# Shaping a small binder against Peptidase E

The target is Peptidase E from Bacteroidota, possibly just one domain of it. The binding site lies across several strands and an adjoining loop, with a mix of acidic, polar and hydrophobic side chains.

Target sequence: MKKSFLLGFILLLVFQANAHKFYTSITDINYNSNSNSLEIIMKFFIDDFELAIKEKYNQPISLSLDESDSLVEAYLDSGFKIFSKKKEYKSTYIGKEADKDYLWVYIEILNFKPKEENYIENKLLTEVFEDQTHQINFDFNSSMKTFTLSKGSPKAYLDIN

Starting binder, 63 residues: MKIKFKEFYRFFKSGNPEELKEFLELFYEIIIEYEKSGGNSKKVKRKFKIFLFFLRRFLRALK

Modelled complex:
Amino acid sequence: MKKSFLLGFILLLVFQANAHKFYTSITDINYNSNSNSLEIIMKFFIDDFELAIKEKYNQPISLSLDESDSLVEAYLDSGFKIFSKKKEYKSTYIGKEADKDYLWVYIEILNFKPKEENYIENKLLTEVFEDQTHQINFDFNSSMKTFTLSKGSPKAYLDIN
Amino acid sequence: MKIKFKEFYRFFKSGNPEELKEFLELFYEIIIEYEKSGGNSKKVKRKFKIFLFFLRRFLRALK
């Protein structure tokens, strides 16, 4: 192996190690004033989500096969929560959709109380990826607020003002 | 490429008739899948549930 080939291989390894530096998810939360509900759409890297389920439940799965709704729902319930003060809202798992490298997840919260002190907690994937972040886009009656959650800062208020 | 629900995540604010057509085509694909399954598919039932979630968002956007 000549020095230039070894250097190229080392650079390739460094580049590959950095391919997972983008440990981020996107969560859109829309308040529906007609039904008093939160409509929640989440986007994850599908392989990251599969790893988290494998590590937590010791069960390898393929989410592209449109199976394992129960494990996905259980995992979401363990790490994604919205509260009014100290009481957790009941989340309704609607479904999921695999598309290329991404997992899309659909959740609904009924009987949302917008004038109460509400907050979101999102710890998903932070047990397997130290630098995981979650970008939260909260749309309340066309007033958009954006915040970023992380392992060290997993909570934010859902302020309507 | 097959139409996916995620294509409708922000679309209804635009009022684009082509997006409505695509949403109705997705519904038609779910109906065809229902017929192929003989009406006994958990997979089709889950797809209807997701369809209803997006339909509620669509109906809100029409106001």
């Amino acid at each position: 192996m000549k020095k230039s080939f070894l250097l190229g291989f080392i650079l390739l390894l460094v580049f590959q190690a950095n391919a997972h530096k983008f440990y981020t998810s996107i969560t859109d939360i829309n308040y529906n004033s007609n039904s008093n509900s939160l409509e929640i759409i989440m986007k994850f890297f599908i392989d990251d989500f599969e790893l988290a389920i494998k590590e937590k439940y010791n069960q390898p799965i393929s989410l592209s096969l449109d199976e394992s709704d129960s494990l996905v729902e259980a995992y979401l319930d363990s790490g994604f929560k919205i509260f009014s003060k100290k009481k957790e809202y009941k989340s309704t798992y609607i479904g999921k959709e695999a598309d290329k490298d991404y997992l899309w997840v659909y959740i609904e919260i009924l009987n949302f109380k917008p004038k109460e002190e509400n907050y979101i907690e999102n710890k998903l994937l932070t047990e397997v990826f130290e630098d995981q972040t979650h970008q939260i886009n909260f749309d309340f009656n066309s007033s958009m607020k954006t915040f970023t959650l992380s392992k060290g800062s997993p909570k934010a208020y859902l302020d309507i003002n | 490429m097959k139409i996916k629900f995620k294509e409708f995540y922000r679309f209804f604010k635009s009022g684009n008739p082509e997006e409505l057509k695509e949403f109705l085509e997705l519904f038609y694909e779910i109906i065809i899948e229902y017929e192929k399954s003989g009406g006994n598919s958990k997979k089709v039932k889950r797809k209807f549930k997701i369809f209803l979630f997006f339909l509620r968002r669509f109906l809100r956007a029409l106001k």

All structures and binding outcomes here come from computation, and none has been measured. Each round changes the binder and is judged against the working design, the best so far, which stays unless a variant improves on it.

## Round 1: phenylalanine 5 to tyrosine, isoleucine 50 to glutamate, phenylalanine 53 to glutamine

What does added polarity do? Predicted affinity falls sharply, and no reliable pose emerges. All three original residues lie against the target's Tyr106, so the changes may spoil a shared hydrophobic patch.

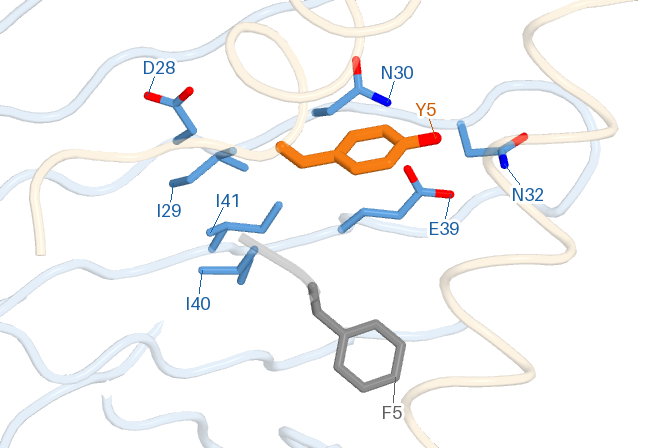
Phenylalanine 5 to tyrosine, overlaid on the earlier pose with target Asp28, Glu39 and Ile41 (old side chain gray, new orange, target blue). Dashes in these pictures mark polar contacts in a single prediction; the description keeps to bonds found in a majority of the models.

## Round 2: tyrosine 9 to glutamine, arginine 46 to glutamine, arginine 60 to proline

How does this trio fare? Predicted affinity falls, leaving the pose uncertain. Tyr9 normally rests on target Ile41 and Trp104, Arg46 pairs with target Asp66 and Asp69, and proline can disrupt a helix. Any of these could matter.

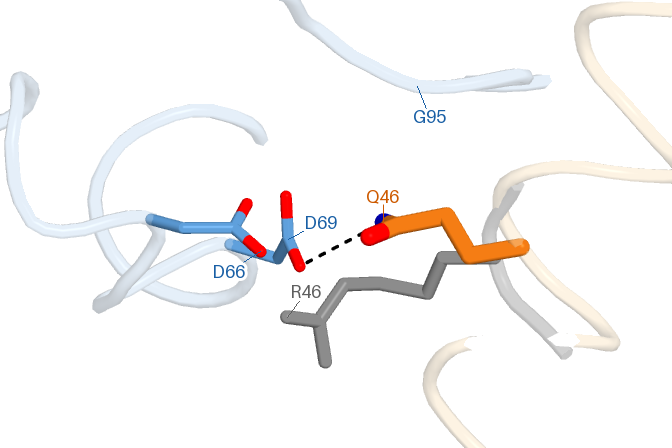
Arginine 46 to glutamine, with target Asp66, Asp69 and Gly95.

## Round 3: phenylalanine 5 to leucine, arginine 57 to tyrosine, arginine 60 to asparagine

What follows from these replacements? They are predicted to destabilize the complex, with no dependable pose. Removing Phe5's ring from target Tyr106, or Arg57's charge from target Glu39, may contribute.

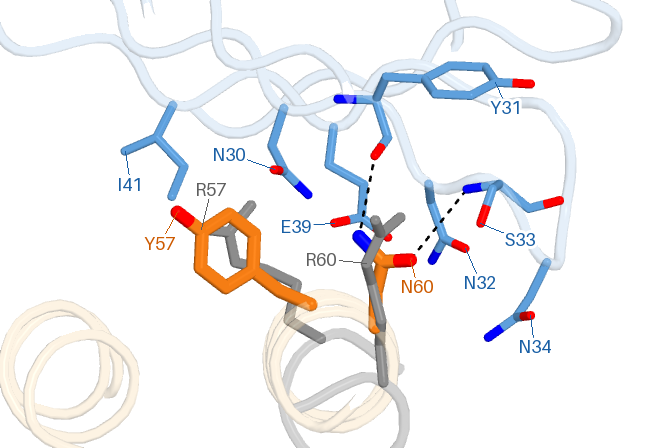
Arginine 60 to asparagine and arginine 57 to tyrosine, with target Asn32 and Glu39.

## Round 4: lysine 6 to serine, lysine 63 to glutamine

What does removing two charges do? Predicted affinity rises sharply, and both changes enter the working design. In the first helix, Ser6 replaces lysine's salt bridge to target Asp99 with a hydrogen bond, keeping a backbone bond to target Glu97. Terminal Gln63 bonds to target Asn34, as lysine did. A shorter residue 6 may fit better, though neither change is tested alone.

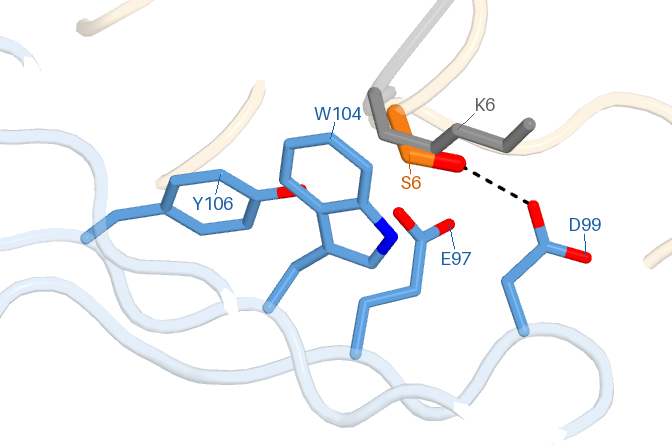
Lysine 6 to serine, with target Glu97, Asp99 and Trp104.

## Round 5: arginine 46 to serine, arginine 56 to lysine, arginine 60 to histidine

How does the third helix respond? The changes are predicted to stabilize the complex, and all are carried forward. Ser46 gives up arginine's contacts, including a salt bridge to target Asp69. Lys56 keeps the salt bridge to target Glu108 and adds a backbone hydrogen bond to Asn32. His60 trades a salt bridge with target Glu39 for hydrogen bonds to Ser33. Together, the new bonds may outweigh the losses.

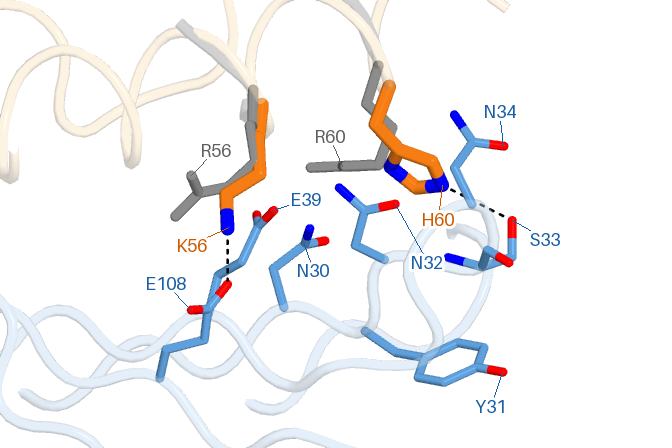
Arginine 60 to histidine and arginine 56 to lysine, with target Asn32, Ser33 and Glu108.

## Round 6: serine 6 to proline

What does proline do here? Predicted affinity falls steeply. Pro6 still touches target Trp104, but the hydrogen bonds to Glu97 and Asp99 vanish, as does binder Phe5's backbone bond to Glu97. Proline lacks both a backbone NH and a hydroxyl, which probably explains the loss.

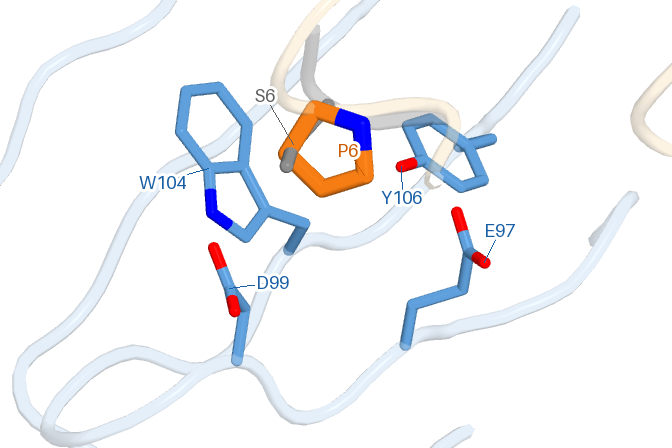
Serine 6 to proline, with target Glu97, Asp99 and Trp104.

## Round 7: tyrosine 9 to valine

How does a smaller side chain fare? It is predicted to destabilize the complex greatly. Tyr9 hydrogen-bonds to target Asp28 and covers Ile41 and Trp104, whereas valine only grazes Glu97 and Tyr106. Binder residues 5 and 6 also lose their backbone bonds, suggesting that tyrosine anchors this helix.

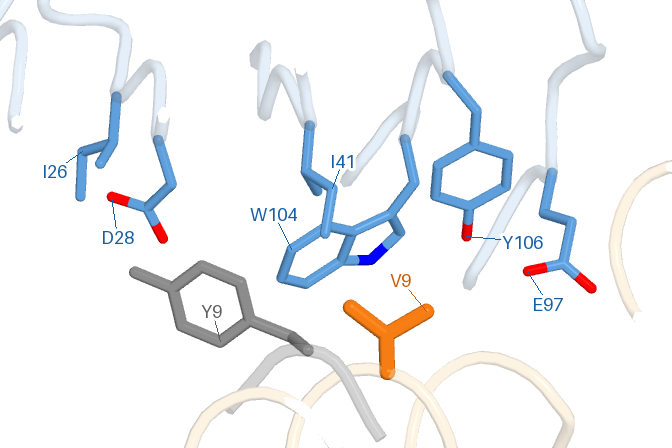
Tyrosine 9 to valine, with target Asp28, Ile41 and Trp104.

## Round 8: serine 6 to asparagine, lysine 43 to asparagine, glutamine 63 to leucine

Where do these leave the design? Predicted affinity is about level, so none is kept. Asn6 preserves serine's hydrogen bonds and adds another to target Glu97. Positions 43 and 63 lose their contacts with target Asp66 and Asn34. Either these matter little or the effects cancel.

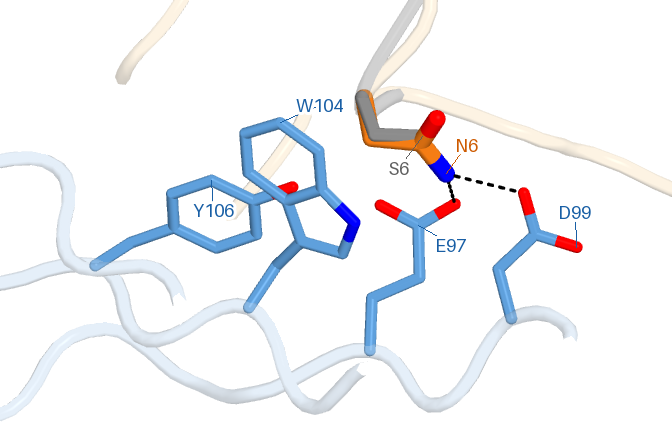
Serine 6 to asparagine, with target Glu97, Asp99 and Trp104.

## Round 9: isoleucine 50 to phenylalanine, glutamine 63 to histidine

What do two rings bring? Predicted affinity falls a long way. Phe50 retains isoleucine's contacts with target Gly95 and Tyr106 and reaches Lys96, while His63 loses the bond to target Asn34. That bond also goes in round 8 without net harm, so crowding at position 50 is the likelier cause.

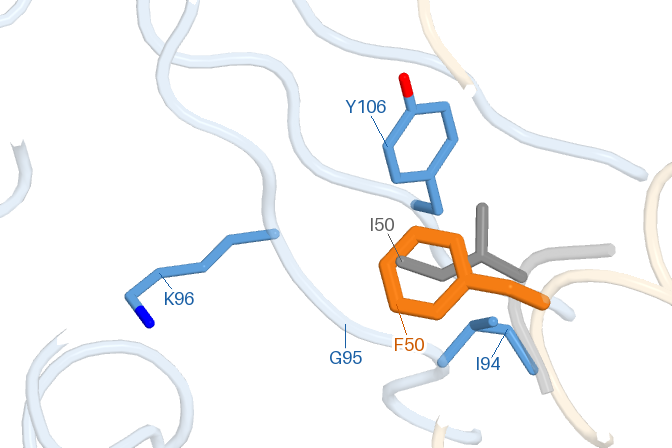
Isoleucine 50 to phenylalanine, with target Gly95, Lys96 and Tyr106.

## Round 10: phenylalanine 54 to tryptophan, lysine 56 to tyrosine

How do larger side chains fare here? They are predicted to destabilize the complex severely. Trp54 meets target Ile41 and Tyr106 just as phenylalanine does. Tyr56, however, loses the links to target Glu108 and Asn32, and binder Arg57 loses its salt bridge to Glu39. The lost charge pairs may explain part of the drop.

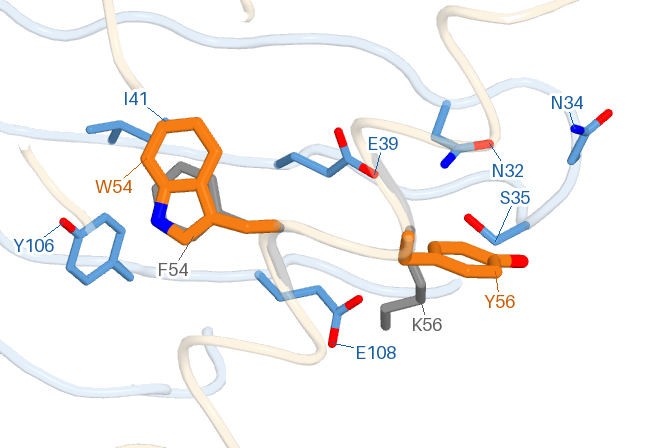
Lysine 56 to tyrosine and phenylalanine 54 to tryptophan, with target Ile41, Tyr106 and Glu108.

## Round 11: lysine 49 to isoleucine

What does a hydrophobic replacement do? Predicted affinity holds roughly steady, and lysine stays. Lys49 lies against target Ile94, which isoleucine merely brushes, so this contact seems to count for little.

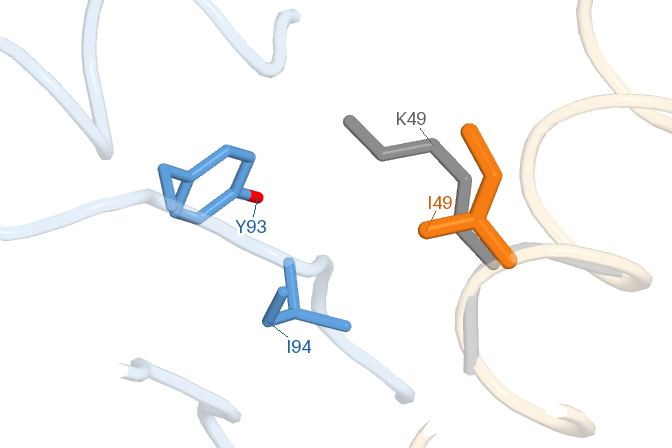
Lysine 49 to isoleucine, with target Tyr93 and Ile94.

## Round 12: phenylalanine 5 to methionine, tyrosine 9 to phenylalanine, phenylalanine 53 to tyrosine

What comes of altering three aromatics? Predicted affinity falls heavily, without a trustworthy pose. Position 5 loses its ring, position 9 loses the hydroxyl suited to target Asp28, and position 53 gains one near target Ile41 and Ile94. Their effects cannot be separated.

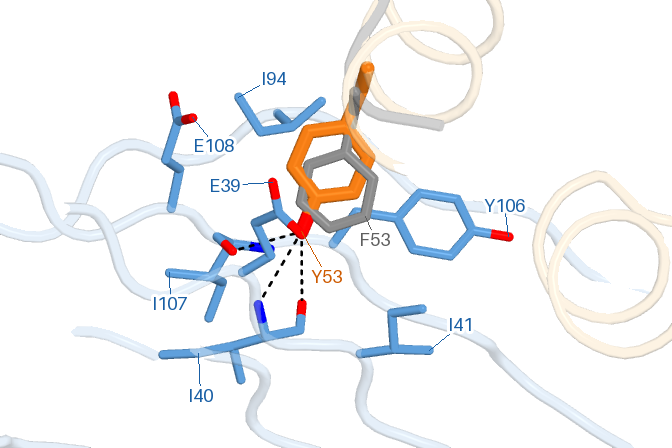
Phenylalanine 53 to tyrosine, with target Glu39, Ile41, Ile94 and Tyr106.

## Round 13: serine 6 to phenylalanine, tyrosine 9 to lysine, phenylalanine 53 to methionine

How does this combination do? It is predicted to destabilize the complex greatly, and the pose is unresolved. Phe6 cannot offer serine's hydrogen bond to target Asp99, and both rings removed normally cover target Ile41, so several losses probably combine.

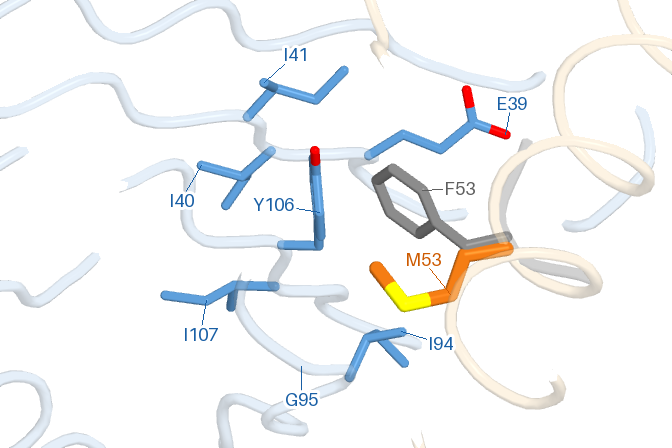
Phenylalanine 53 to methionine, overlaid on the earlier pose with target Ile41, Ile94 and Tyr106.

## Round 14: lysine 56 to tyrosine

What does this change do alone? Predicted affinity falls. Tyrosine skims target Asn32 and Glu39 and cannot replace the salt bridge to Glu108. The drop is smaller than in round 10, implying that Trp54 adds its own cost there.

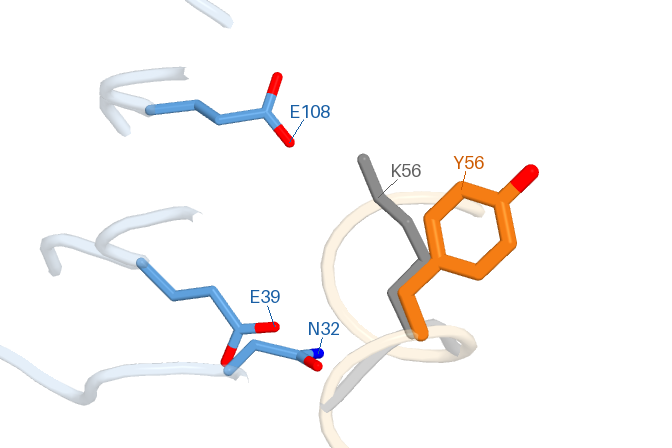
Lysine 56 to tyrosine, with target Asn32, Glu39 and Glu108.

## Round 15: lysine 13 to glutamate, phenylalanine 54 to tryptophan, arginine 57 to leucine

What follows from a less positive binder? Predicted affinity falls sharply. Leu57 still touches target Glu39 but cannot form a salt bridge. Trp54 keeps phenylalanine's partners, and neither residue at 13 makes a lasting contact. The lost charge pair and tryptophan's bulk are both plausible causes.

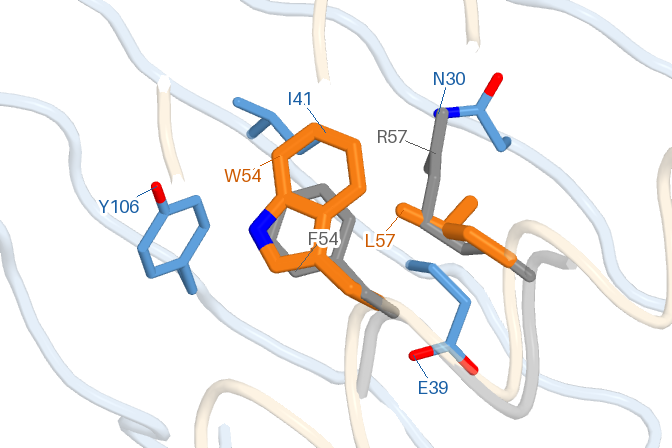
Arginine 57 to leucine and phenylalanine 54 to tryptophan, with target Glu39, Ile41 and Tyr106.

## Round 16: isoleucine 50 to methionine, phenylalanine 53 to glycine, phenylalanine 54 to methionine

How do flexible residues fare? They are predicted to destabilize the complex severely, and no convincing pose appears. The original trio covers target Tyr106 and its neighbours. Glycine probably leaves a gap there and weakens the helix.

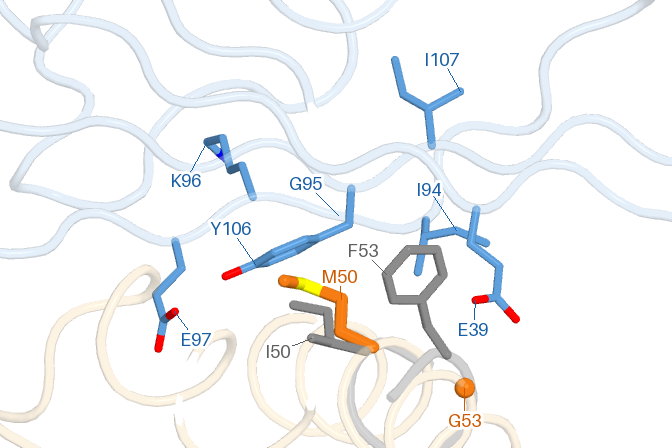
Phenylalanine 53 to glycine and isoleucine 50 to methionine, overlaid on the earlier pose with target Ile94, Gly95 and Tyr106.

## Round 17: lysine 49 to tryptophan, lysine 56 to histidine

What happens when rings replace these lysines? Predicted affinity falls. Trp49 gains a hydrogen bond to target Glu108, and His56 bonds to target Asn30 and Glu39. Yet the Glu108 salt bridge goes, and binder Ile50 and Phe53 lose some packing, apparently a poor trade.

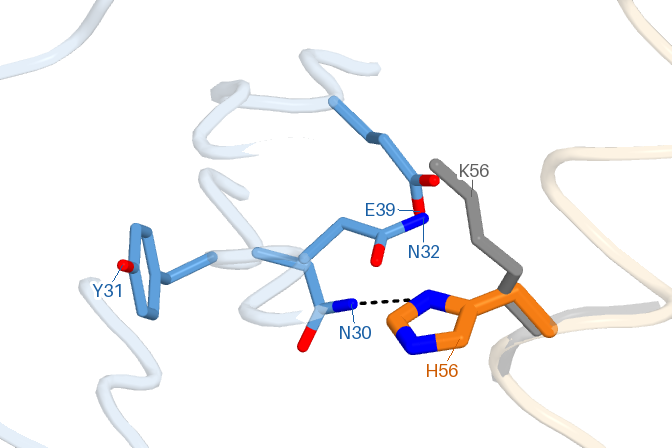
Lysine 56 to histidine, with the old binder overlaid on the new pose near target Asn30, Asn32 and Glu39.

## Round 18: phenylalanine 5 to arginine, lysine 56 to proline

What does this pair do? Predicted affinity falls steeply, and the binder shifts. Arg5 loses phenylalanine's hold on target Glu97 and Tyr106, while Pro56 makes no lasting contact. Binder residues 8 and 9 take over the backbone bonds to Glu97, suggesting that the first helix slips along the site.

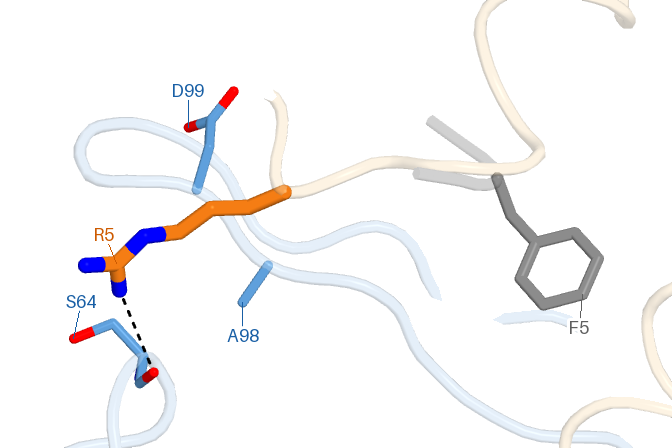
Phenylalanine 5 to arginine, with the old binder overlaid on the new pose near target Ala98 and Asp99.

## Round 19: phenylalanine 11 to lysine

What does a new charge in the first helix do? It is predicted to stabilize the complex and joins the working design. Neither side chain steadily touches the target, so direct contacts do not explain the gain. Binder Lys4 and Ser6 now lie against target Asp99, and Arg10 forms a salt bridge with it, hinting at an indirect effect.

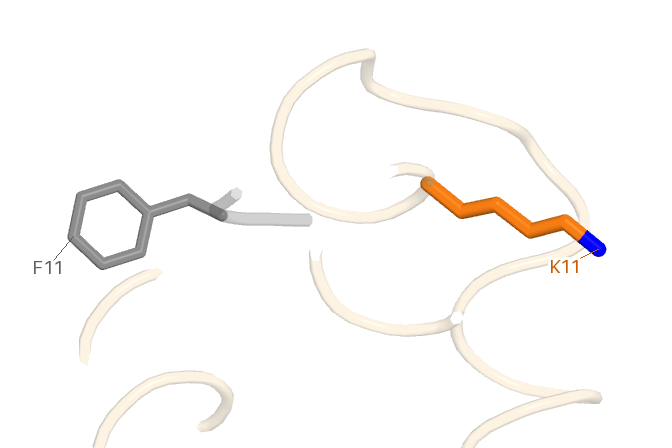
Phenylalanine 11 to lysine, with the old binder overlaid on the new pose and no target residue close enough to draw.

## The final design

The best design combines rounds 4, 5 and 19. Its predicted affinity is far above the starting binder's, and its interface is modelled with confidence.

Final sequence: MKIKFSEFYRKFKSGNPEELKEFLELFYEIIIEYEKSGGNSKKVKSKFKIFLFFLKRFLHALQ

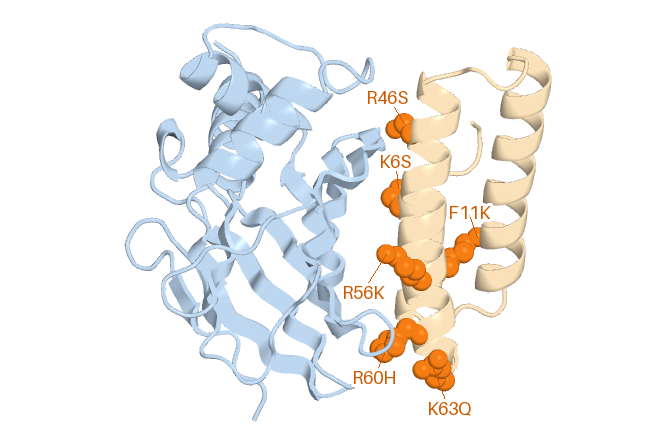
The final complex, with the target pale blue, the binder pale orange and the changed side chains as orange spheres.

## What this target wants

The predictions favor a hydrophobic centre, with binder Tyr9, Ile50, Phe53 and Phe54 covering the target's Ile41, Ile94, Trp104 and Tyr106. Tyr9, which also bonds to target Asp28, has the most direct support; the others change only in combinations.

In the first helix, they favor Phe5 and a small polar residue at 6, preserving hydrogen bonds to target Glu97 and Asp99. Lysine is preferred to phenylalanine at 11. Along the third helix, they favor Lys56 paired with target Glu108, Arg57 beside Glu39 and His60 against Ser33. Positions 49 and 63 appear more forgiving.

They disfavor proline at 6, a small hydrophobic residue at 9 and tyrosine at 56. Less certainly, they argue against extra bulk at 50 or 54 and against replacing Phe53.